The target is UPF0223 protein BCAH187_A4080 from Bacillus cereus.

Target sequence: MEYQYPLDYDWSNEEMVTIVKFYEAIEKAYEKGIVREELMGLYRRFKEIVPSKAEEKKIDKEFQEVSGYSIYRAIQKAKEIEEEKLVKM

Starting antibody Fv, numbered sequentially along each chain: VH: EVQLVQSGAEVKKPGASVKVSCKASGYTFTYSIAHWVRQAPGQGLEWIGYIFDRVGLITYARKFQGRVTMTADTSTSTVYMELSSLRSEDTAVYYCARMDLSGPILRVYWGQGTLVTVSS VL: DVQVTQSPSSLSASVGDRVTITCRSSQSVIAPSGKNLLSWYLHKPGKAPQLLIYEASTRASGVPDRFSGSGSGTDFTLTISSLQPEDFATYYCQQIHKQTYTFGQGTKVEIK

Predicted starting complex, target first:
Amino acid sequence: MEYQYPLDYDWSNEEMVTIVKFYEAIEKAYEKGIVREELMGLYRRFKEIVPSKAEEKKIDKEFQEVSGYSIYRAIQKAKEIEEEKLVKM
Amino acid sequence: EVQLVQSGAEVKKPGASVKVSCKASGYTFTYSIAHWVRQAPGQGLEWIGYIFDRVGLITYARKFQGRVTMTADTSTSTVYMELSSLRSEDTAVYYCARMDLSGPILRVYWGQGTLVTVSS
Amino acid sequence: DVQVTQSPSSLSASVGDRVTITCRSSQSVIAPSGKNLLSWYLHKPGKAPQLLIYEASTRASGVPDRFSGSGSGTDFTLTISSLQPEDFATYYCQQIHKQTYTFGQGTKVEIK
């Protein structure tokens, strides 16, 4: 990917890695597919770092601006499918 | 075994530039930060900056902004720090360090240090 | 810019002594997760620095349990419960604020 991920400089190094892993999981969902548990596990860790819905929406907008991918839609798709199935957008 | 090997000592004149390399071997870093830190004679440790290649971040200490450039060559597992417009106060041992963030336990590996001497 | 001040600048101690070093940051170093972005390093002449403590209180791999860290926000402490001969060194705290790293000025622990 040839774009800059949206990052918050207040995050720790571990938090930055977690967020980037989550962004990579969203990209996988749109590109090749990702196992539901893997995506939802990373989403859960993302929500621990970004518990506010308002901040989540801001990040989703920024990520969509650079990637074209929607975090919200990927997570909603994941909620609709069975465990161990592929989330493919 | 993880090793960070830095390029050898350098002697420079004021106004010149120096480029120090740091090659990692024995491990593949998937999420790591490469830092540069120096210590001038009789002084404490001073952070110069880092390159966090996987996330696309490069950050320099304010003191070095405009004089330092850090680059990475992923194919050789090597990072570089170039410091320009050298002054006598830039005489120091320069260390590279790698923070491995791939696992749940933070590990930091250090290079052996590179002495850079700036003298007329 | 964030400023980091260690105290004391130096101290003399004997083997077996309890040693306490403090670190104060001009800015809070708490990440969104609640983690304190403060580390402690040991540095001996002619050797690379060695990580002792990260996230204020987590011991790095292989670090003896006589080393402990505490504190939150702006005020932090490194404690060596029983000083050993190999512990005579200079100790640095390092904090992270907005992805900028700052070392304290160092505390030299010398043999009495």
């Amino acid at each position: 990917m040839e774009y800059q991920y949206p990052l918050d400089y207040d995050w720790s190094n571990e938090e930055m890695v977690t967020i980037v892993k989550f962004y990579e999981a969203i990209e996988k969902a749109y590109e090749k597919g990702i196992v539901r548990e893997e995506l939802m596990g990373l989403y859960r860790r993302f929500k621990e770092i970004v518990p506010s819905k308002a901040e989540e929406k801001k990040i989703d907008k920024e990520f969509q601006e650079v990637s074209g991918y929607s975090i919200y839609r990927a997570i909603q798709k994941a909620k609709e499918i069975e465990e161990e199935k592929l989330v493919k957008m | 075994e993880v090793q960070l090997v830095q390029s050898g000592a350098e002697v420079k004149k004021p106004g010149a530039s120096v480029k120090v390399s740091c090659k990692a071997s024995g491990y593949t870093f998937t999420y790591s930060i490469a830092h540069w830190v120096r210590q001038a004679p009789g002084q404490g440790l001073e952070w110069i900056g880092y390159i966090f290649d996987r996330v696309g971040l490069i950050t320099y200490a304010r003191k070095f902004q405009g004089r330092v450039t850090m680059t990475a060559d992923t194919s050789t597992s090597t990072v570089y720090m170039e410091l320009s417009s050298l002054r006598s106060e830039d005489t120091a041992v320069y260390y590279c360090a790698r923070m491995d963030l791939s696992g749940p336990i933070l590990r930091v590996y250090w290079g052996q240090g590179t002495l850079v001497t700036v003298s007329s | 810019d964030v400023q980091v001040t260690q105290s004391p600048s130096s101290l003399s101690a004997s083997v077996g002594d309890r040693v306490t070093i403090t670190c104060r940051s001009s800015q809070s170093v708490i990440a969104p997760s609640g983690k304190n972005l403060l580390s402690w390093y040991l540095h001996k002449p002619g050797k690379a620095p060695q990580l002792l403590i990260y996230e204020a209180s987590t011991r790095a791999s292989g670090v003896p349990d006589r080393f402990s860290g505490s504190g939150s926000g702006t005020d932090f402490t490194l404690t060596i419960s029983s000083l050993q001969p190999e512990d005579f060194a200079t100790y640095y705290c390092q904090q992270i604020h907005k992805q900028t790293y700052t070392f304290g000025q160092g505390t030299k622990v010398e043999i009495k």

Every structure and outcome here comes from computation, not measurement.

Round 1 makes two replacements in CDR-L1, light A31R and light S33N. Light A31 rests against target S12, while light S33 hydrogen-bonds to target E15 through both backbone and side chain. Predicted affinity is about the same, so the starting design remains the running best. The arginine forms a salt bridge with target E15 and bonds to the backbone of target D10, but the asparagine leaves E15 for target E48. One way of holding E15 has probably just been traded for another.

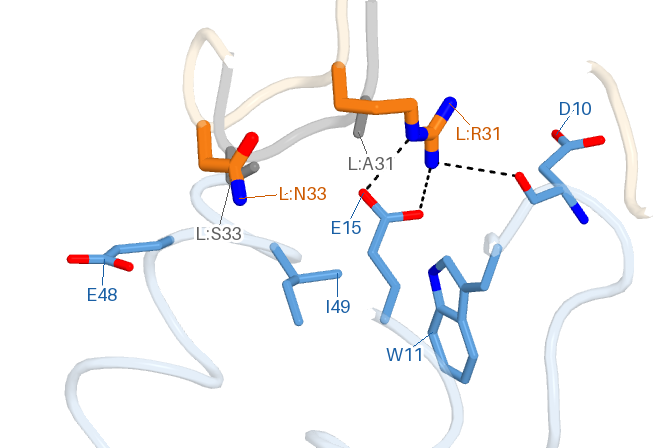
Light A31R and S33N near target D10, E15 and E48, with the old binder laid onto the new pose, old side chains in gray, new ones in orange and target residues in blue. Each close-up shows one of several predicted models, with close polar atoms joined by dashes; the text goes by what most predictions agree on, which may be fewer bonds.

Round 2 pairs heavy G56T in CDR-H2 with light P32R in CDR-L1. The glycine only grazes target Q4, and the proline lies against target D10 and W11. Predicted affinity holds level. The threonine hydrogen-bonds to target E2, and the arginine makes salt bridges with target D8 and target E55. However, heavy V55 and L57 lose contact with target L7, and that lost hydrophobic packing may cancel the polar gains.

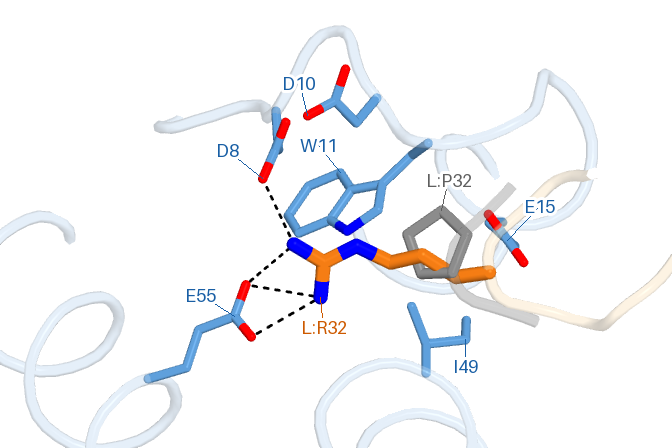
Light P32R among target D8, D10, W11 and E55.

Round 3 combines heavy M99F in CDR-H3 with light S33N. The methionine brushes target N13, and the serine holds target E15. There is no real change in predicted affinity. The phenylalanine finds no lasting contact, while the asparagine this time reproduces the serine's bonds, so neither seems to offer the target anything new.

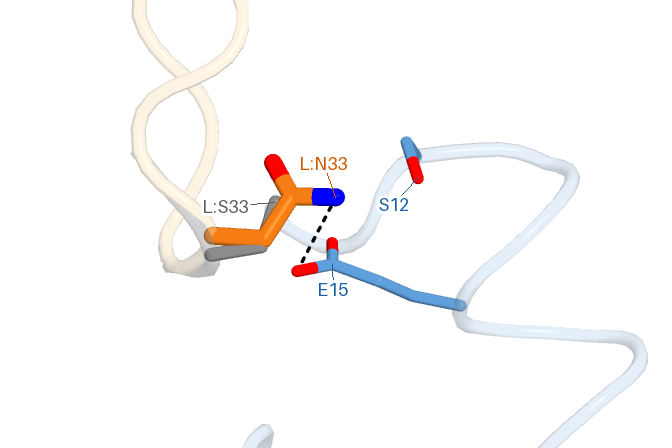
Light S33N beside target S12 and E15.

Round 4 tries light S33R with light Q99N in CDR-L3. The serine bonds to target E15; the glutamine touches target Y9 and M16 and bonds to the backbone at target Y9 and W11. Predicted affinity stays where it was. In a shifted pose, the arginine pairs with target E15 and reaches the backbone of target I49. The shorter asparagine bonds to the backbone at target W11 and N13 but gives up Y9 and M16, plausibly offsetting what the arginine adds.

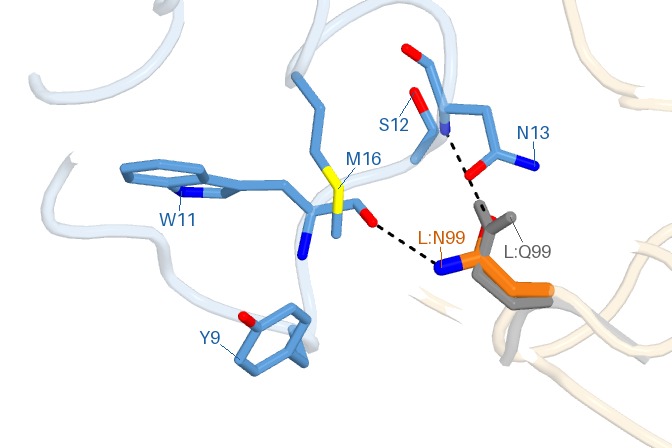
Light Q99N near target Y9, W11, N13 and M16, with the old binder laid onto the new pose.

In round 5, heavy P104D in CDR-H3 accompanies light S33N. The proline has no stable contact with the target, and the serine has its bonds to target E15. Predicted affinity falls. The aspartate only skims target R45. The asparagine keeps a hydrogen bond to target E15 and leans on target E48 and I49, but its backbone bond is gone. Packing against target L7 and by heavy L101 against target N13 also disappears. This loosening may explain the drop, though neither replacement can be blamed alone.

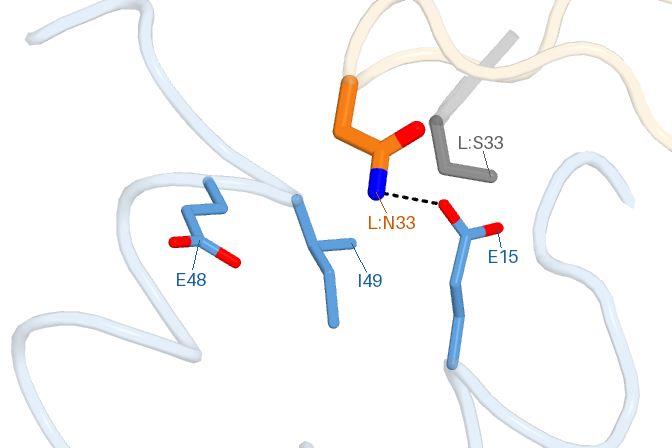
Light S33N with target E15, E48 and I49.

Round 6 brings heavy I33Q in CDR-H1 together with light A31R. The isoleucine sits against target N13 and the alanine against target S12. The pair leaves predicted affinity essentially unchanged. The glutamine adds a hydrogen bond to target N13, and the arginine again engages target E15 and the D10 backbone. Polar groups must shed water to make such bonds, which may be why they yield no net benefit.

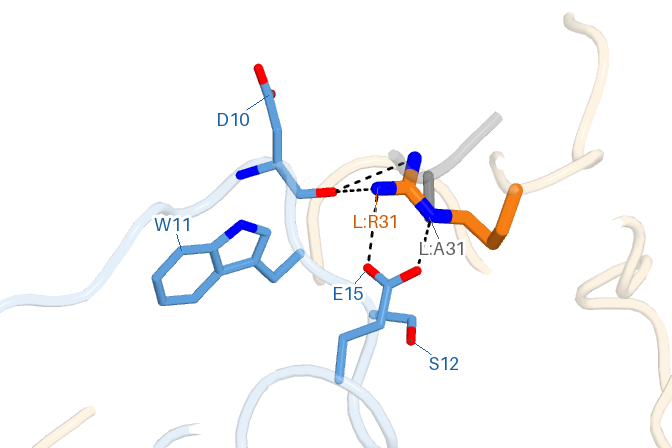
Light A31R near target D10, S12 and E15.

Round 7 introduces lysines through heavy R54K in CDR-H2 and light P32K. The arginine forms a salt bridge with target E24, and the proline touches target D10 and W11. Again predicted affinity is flat, and the starting design is still the running best. Heavy K54 preserves the bridge, suggesting that either positive side chain serves. Light K32 pairs with target D8 and target E55, as arginine did, but these bridges may be too exposed to water to contribute much.

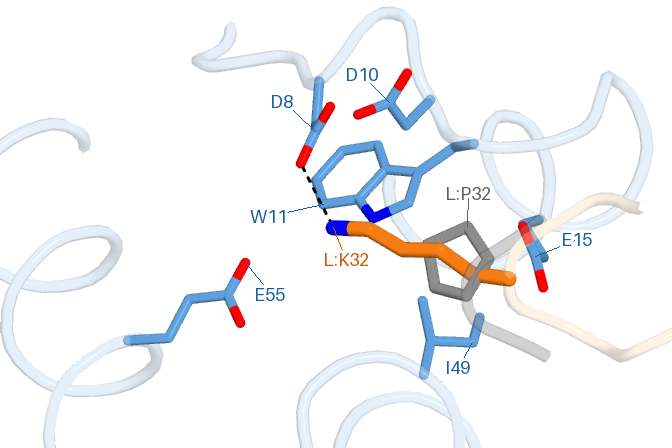
Light P32K among target D8, D10, W11 and E55.

Round 8 makes heavy L57E in CDR-H2 and light E55R in CDR-L2. The leucine lies across target L7, Y9 and M16, while the glutamate sits near the like charge of target E14. Predicted affinity rises, and this design becomes the running best. Light R55 forms a salt bridge with target E14, which light K35 releases, and heavy E57 retains only target M16. Elsewhere, heavy H35 gains a hydrogen bond to target N13 and heavy Y50 meets target M16. Turning repulsion into attraction is a tempting explanation, but these surrounding adjustments could matter as much.

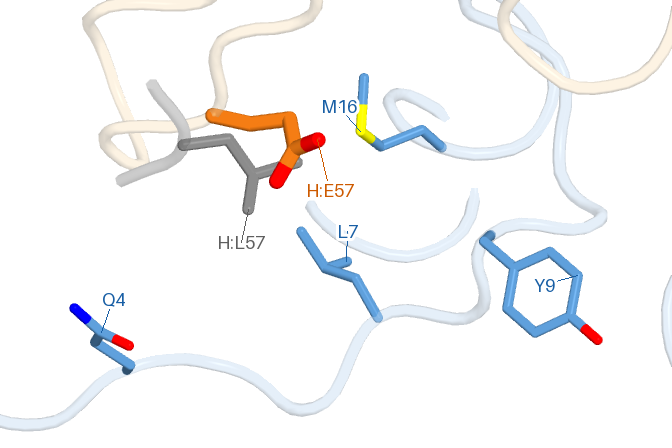
Heavy L57E beside target L7, Y9 and M16.

Round 9 applies heavy P104D and the reversal light R55E to the new running best. The proline makes no lasting target contact, and the arginine is paired with target E14. Predicted affinity hardly moves, so neither is kept. The aspartate just reaches target R45, and light E55 again faces a like charge. Unless the aspartate masks a loss, the bridge to target E14 is probably worth less than round 8 suggests.

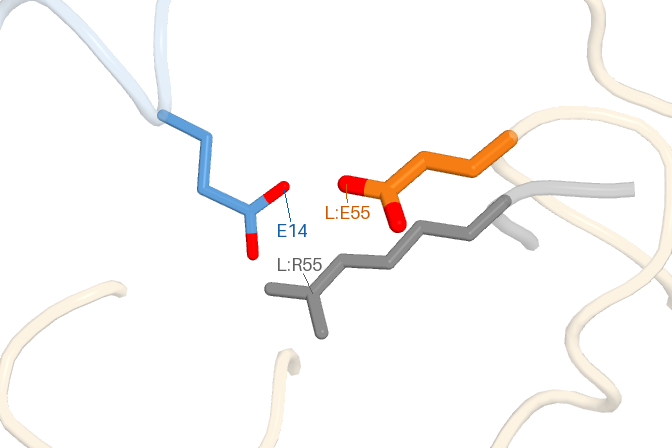
Light R55E next to target E14.

Round 10 tests heavy I33Y with light K98V in CDR-L3. The isoleucine touches target N13; the lysine lies along target Y9 and forms a salt bridge with target D10. The result is a fall in predicted affinity. The tyrosine still touches target N13, but heavy H35 loses its bond there, and the valine has no stable contact. Losing the lysine's charge and reach is a likely cause, though the bulky tyrosine may also disturb its neighbours.

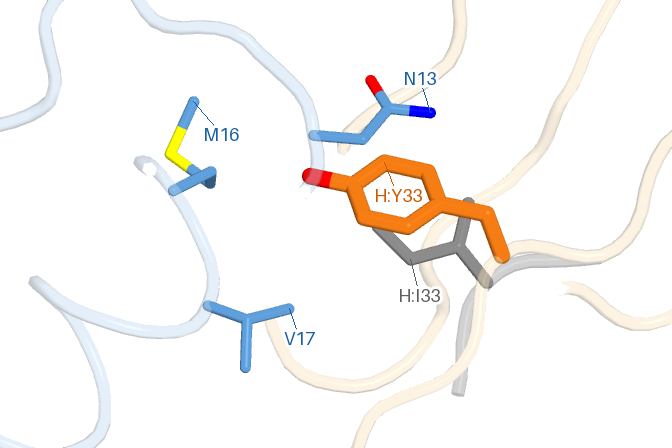
Heavy I33Y with target N13, M16 and V17.

Round 11 joins light S33N to light I96Q in CDR-L3. The serine holds target E15, while the isoleucine has no steady partner on the target. Here predicted affinity falls. The glutamine bonds to the backbone of target W11, but the asparagine keeps only a side-chain bond to target E15, and heavy F52 and E57 come away from target M16. The new bond apparently does not repay the looser fit.

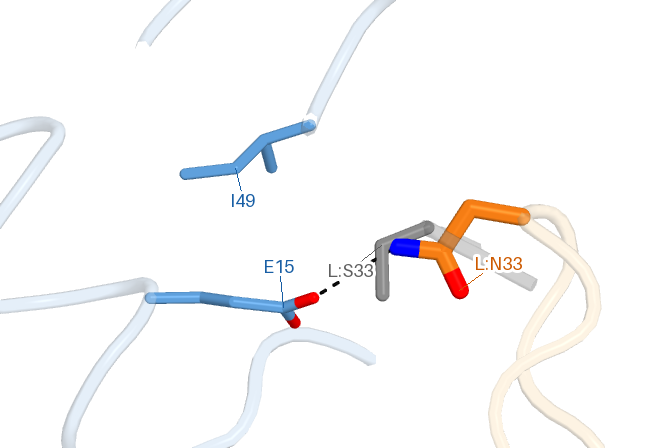
Light S33N near target E15 and I49, with the old binder laid onto the new pose.

Round 12 makes heavy M99L and light I96E. The methionine is only just in contact with target N13, and the isoleucine does not engage the target. Predicted affinity rises, and both replacements enter the running best. The leucine remains a marginal contact, whereas the glutamate settles against target S12 and hydrogen-bonds to the backbone of target N13. A target helix begins here, and a carboxylate suits the free backbone NH groups at a helix's start. That is a plausible source of the gain, although the leucine's share is not isolated.

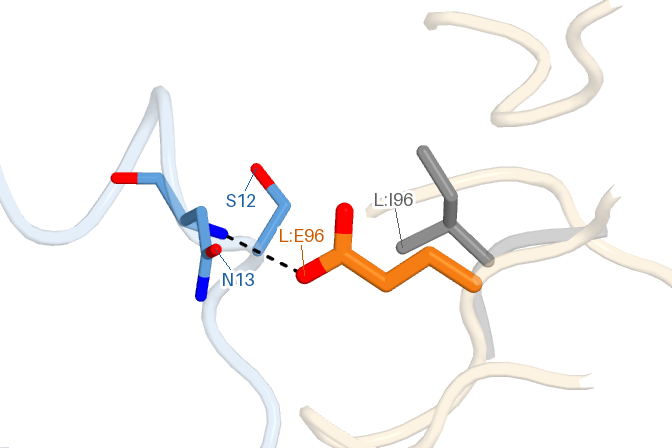
Light I96E beside target S12 and N13.

Round 13 tries heavy H35N in CDR-H1 with light P32V. The histidine hydrogen-bonds to target N13, and the proline now touches target D10 and E15. A slight fall in predicted affinity follows. The asparagine has no lasting contact, and the valine exchanges the proline's packing for a backbone bond to target E15. Heavy Y50 picks up a bond to target N13 but leaves target M16, so the compensation may be only partial.

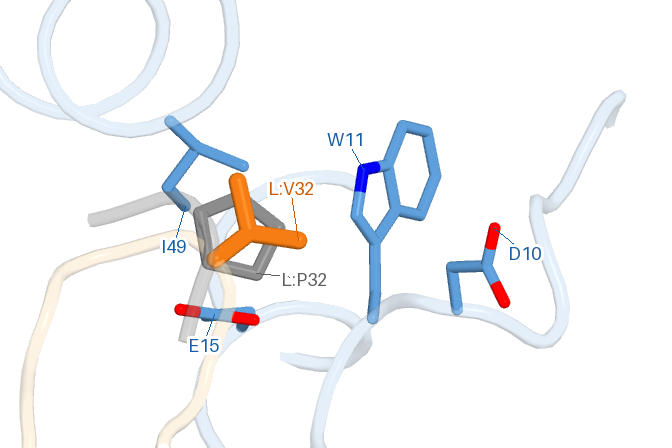
Light P32V among target D10, W11 and E15.

Round 14 combines heavy P104D with light L37S in CDR-L1. The proline still has no stable target contact, and the leucine rests on target S12. Predicted affinity rises slightly, enough to carry both forward. The aspartate finds no steady partner, and the serine only brushes target S12. The contacts do not explain this small gain.

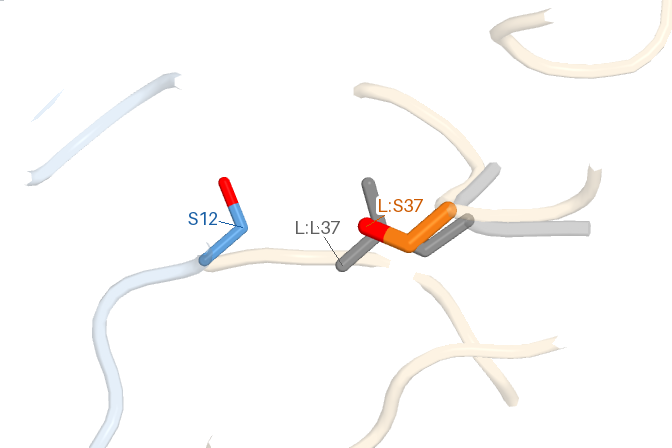
Light L37S next to target S12.

Round 15 pairs heavy L106R in CDR-H3 with light K98V. The leucine lies against target E14, and the lysine engages target Y9 and D10. Predicted affinity falls steeply, and the pair is dropped. The complex cannot be modelled reliably, so there are no new contacts to read. Both designs carrying light K98V have fared worse, which hints that the lysine matters, but the arginine could account for much of this larger loss.

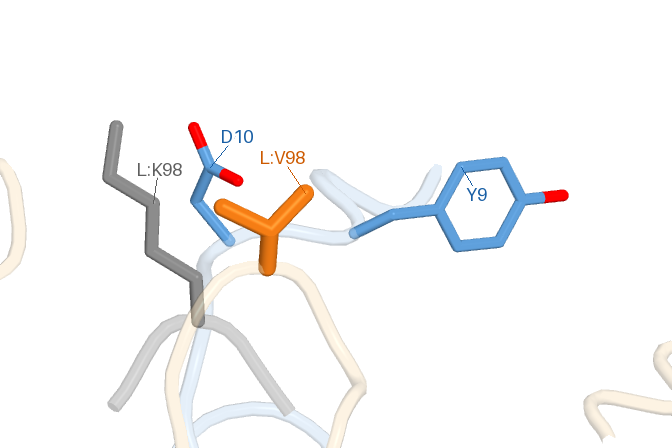
Light K98V with target Y9 and D10.

Round 16 makes heavy E57R and light R55E. The heavy-chain glutamate touches only target M16, and the light-chain arginine is paired with target E14. Predicted affinity rises, giving a new running best. Heavy R57 stretches across target L7, Y9 and M16 and hydrogen-bonds to the L7 backbone, while light E55 is once more near the like charge of target E14. Arginine seems to combine the original leucine's packing with a polar tip that reaches the backbone. It is the likelier contributor, though it is not tested alone.

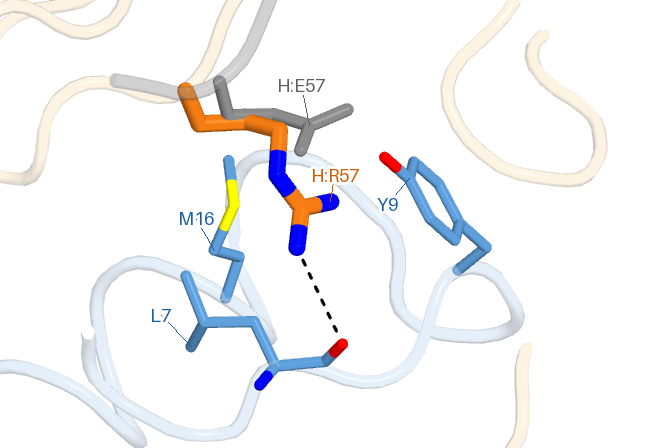
Heavy E57R beside target L7, Y9 and M16.

This design is the overall best, with predicted affinity far above the start and a confidently modelled interface. It carries heavy L57R, M99L and P104D with light L37S and I96E; light position 55 is back to its original glutamate.

Final sequence: VH: EVQLVQSGAEVKKPGASVKVSCKASGYTFTYSIAHWVRQAPGQGLEWIGYIFDRVGRITYARKFQGRVTMTADTSTSTVYMELSSLRSEDTAVYYCARLDLSGDILRVYWGQGTLVTVSS VL: DVQVTQSPSSLSASVGDRVTITCRSSQSVIAPSGKNSLSWYLHKPGKAPQLLIYEASTRASGVPDRFSGSGSGTDFTLTISSLQPEDFATYYCQQEHKQTYTFGQGTKVEIK

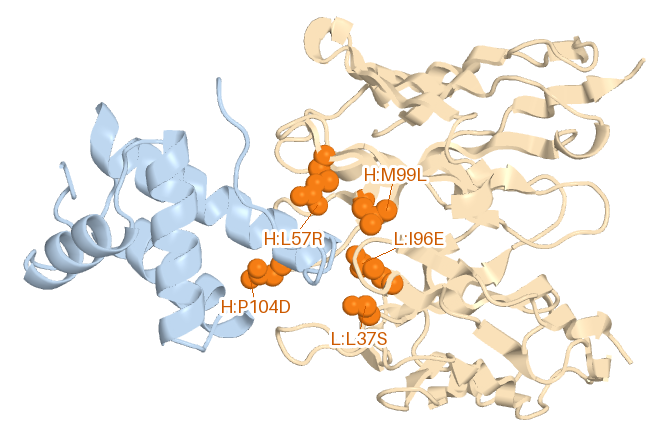
The whole final complex, with the target in pale blue, the binder in pale orange and side chains that differ from the start as orange spheres.

For this target, the predictions favor a heavy chain that covers the hydrophobic surface around target L7, Y9, M16, V17 and V20. Aromatic and aliphatic side chains at heavy Y31, I33, Y50, F52, V55 and L101 do this, joined by a long arginine at heavy 57. A positive residue at heavy 54 meets target E24.

They also favor well-placed polar contacts at the start of the target helix and the loop before it. Heavy H35 and light Y101 bond to target N13, a glutamate at light 96 meets its backbone, and a small serine at light 33 holds target E15. Light Q99 bonds to the loop's backbone, and light K98 pairs with target D10.

Since every replacement comes in a pair, the cautions are tentative. The predictions argue against valine at light 98 and, more weakly, against shortening heavy H35 or placing tyrosine at heavy 33 or arginine at heavy 106. Asparagine at light 33 never appears in an improvement. Nor do they reward positive charge simply because the site is acidic: designs with new basic residues at light 31 to 33 gain salt bridges without gaining predicted affinity, while a like charge near target E14 is tolerated.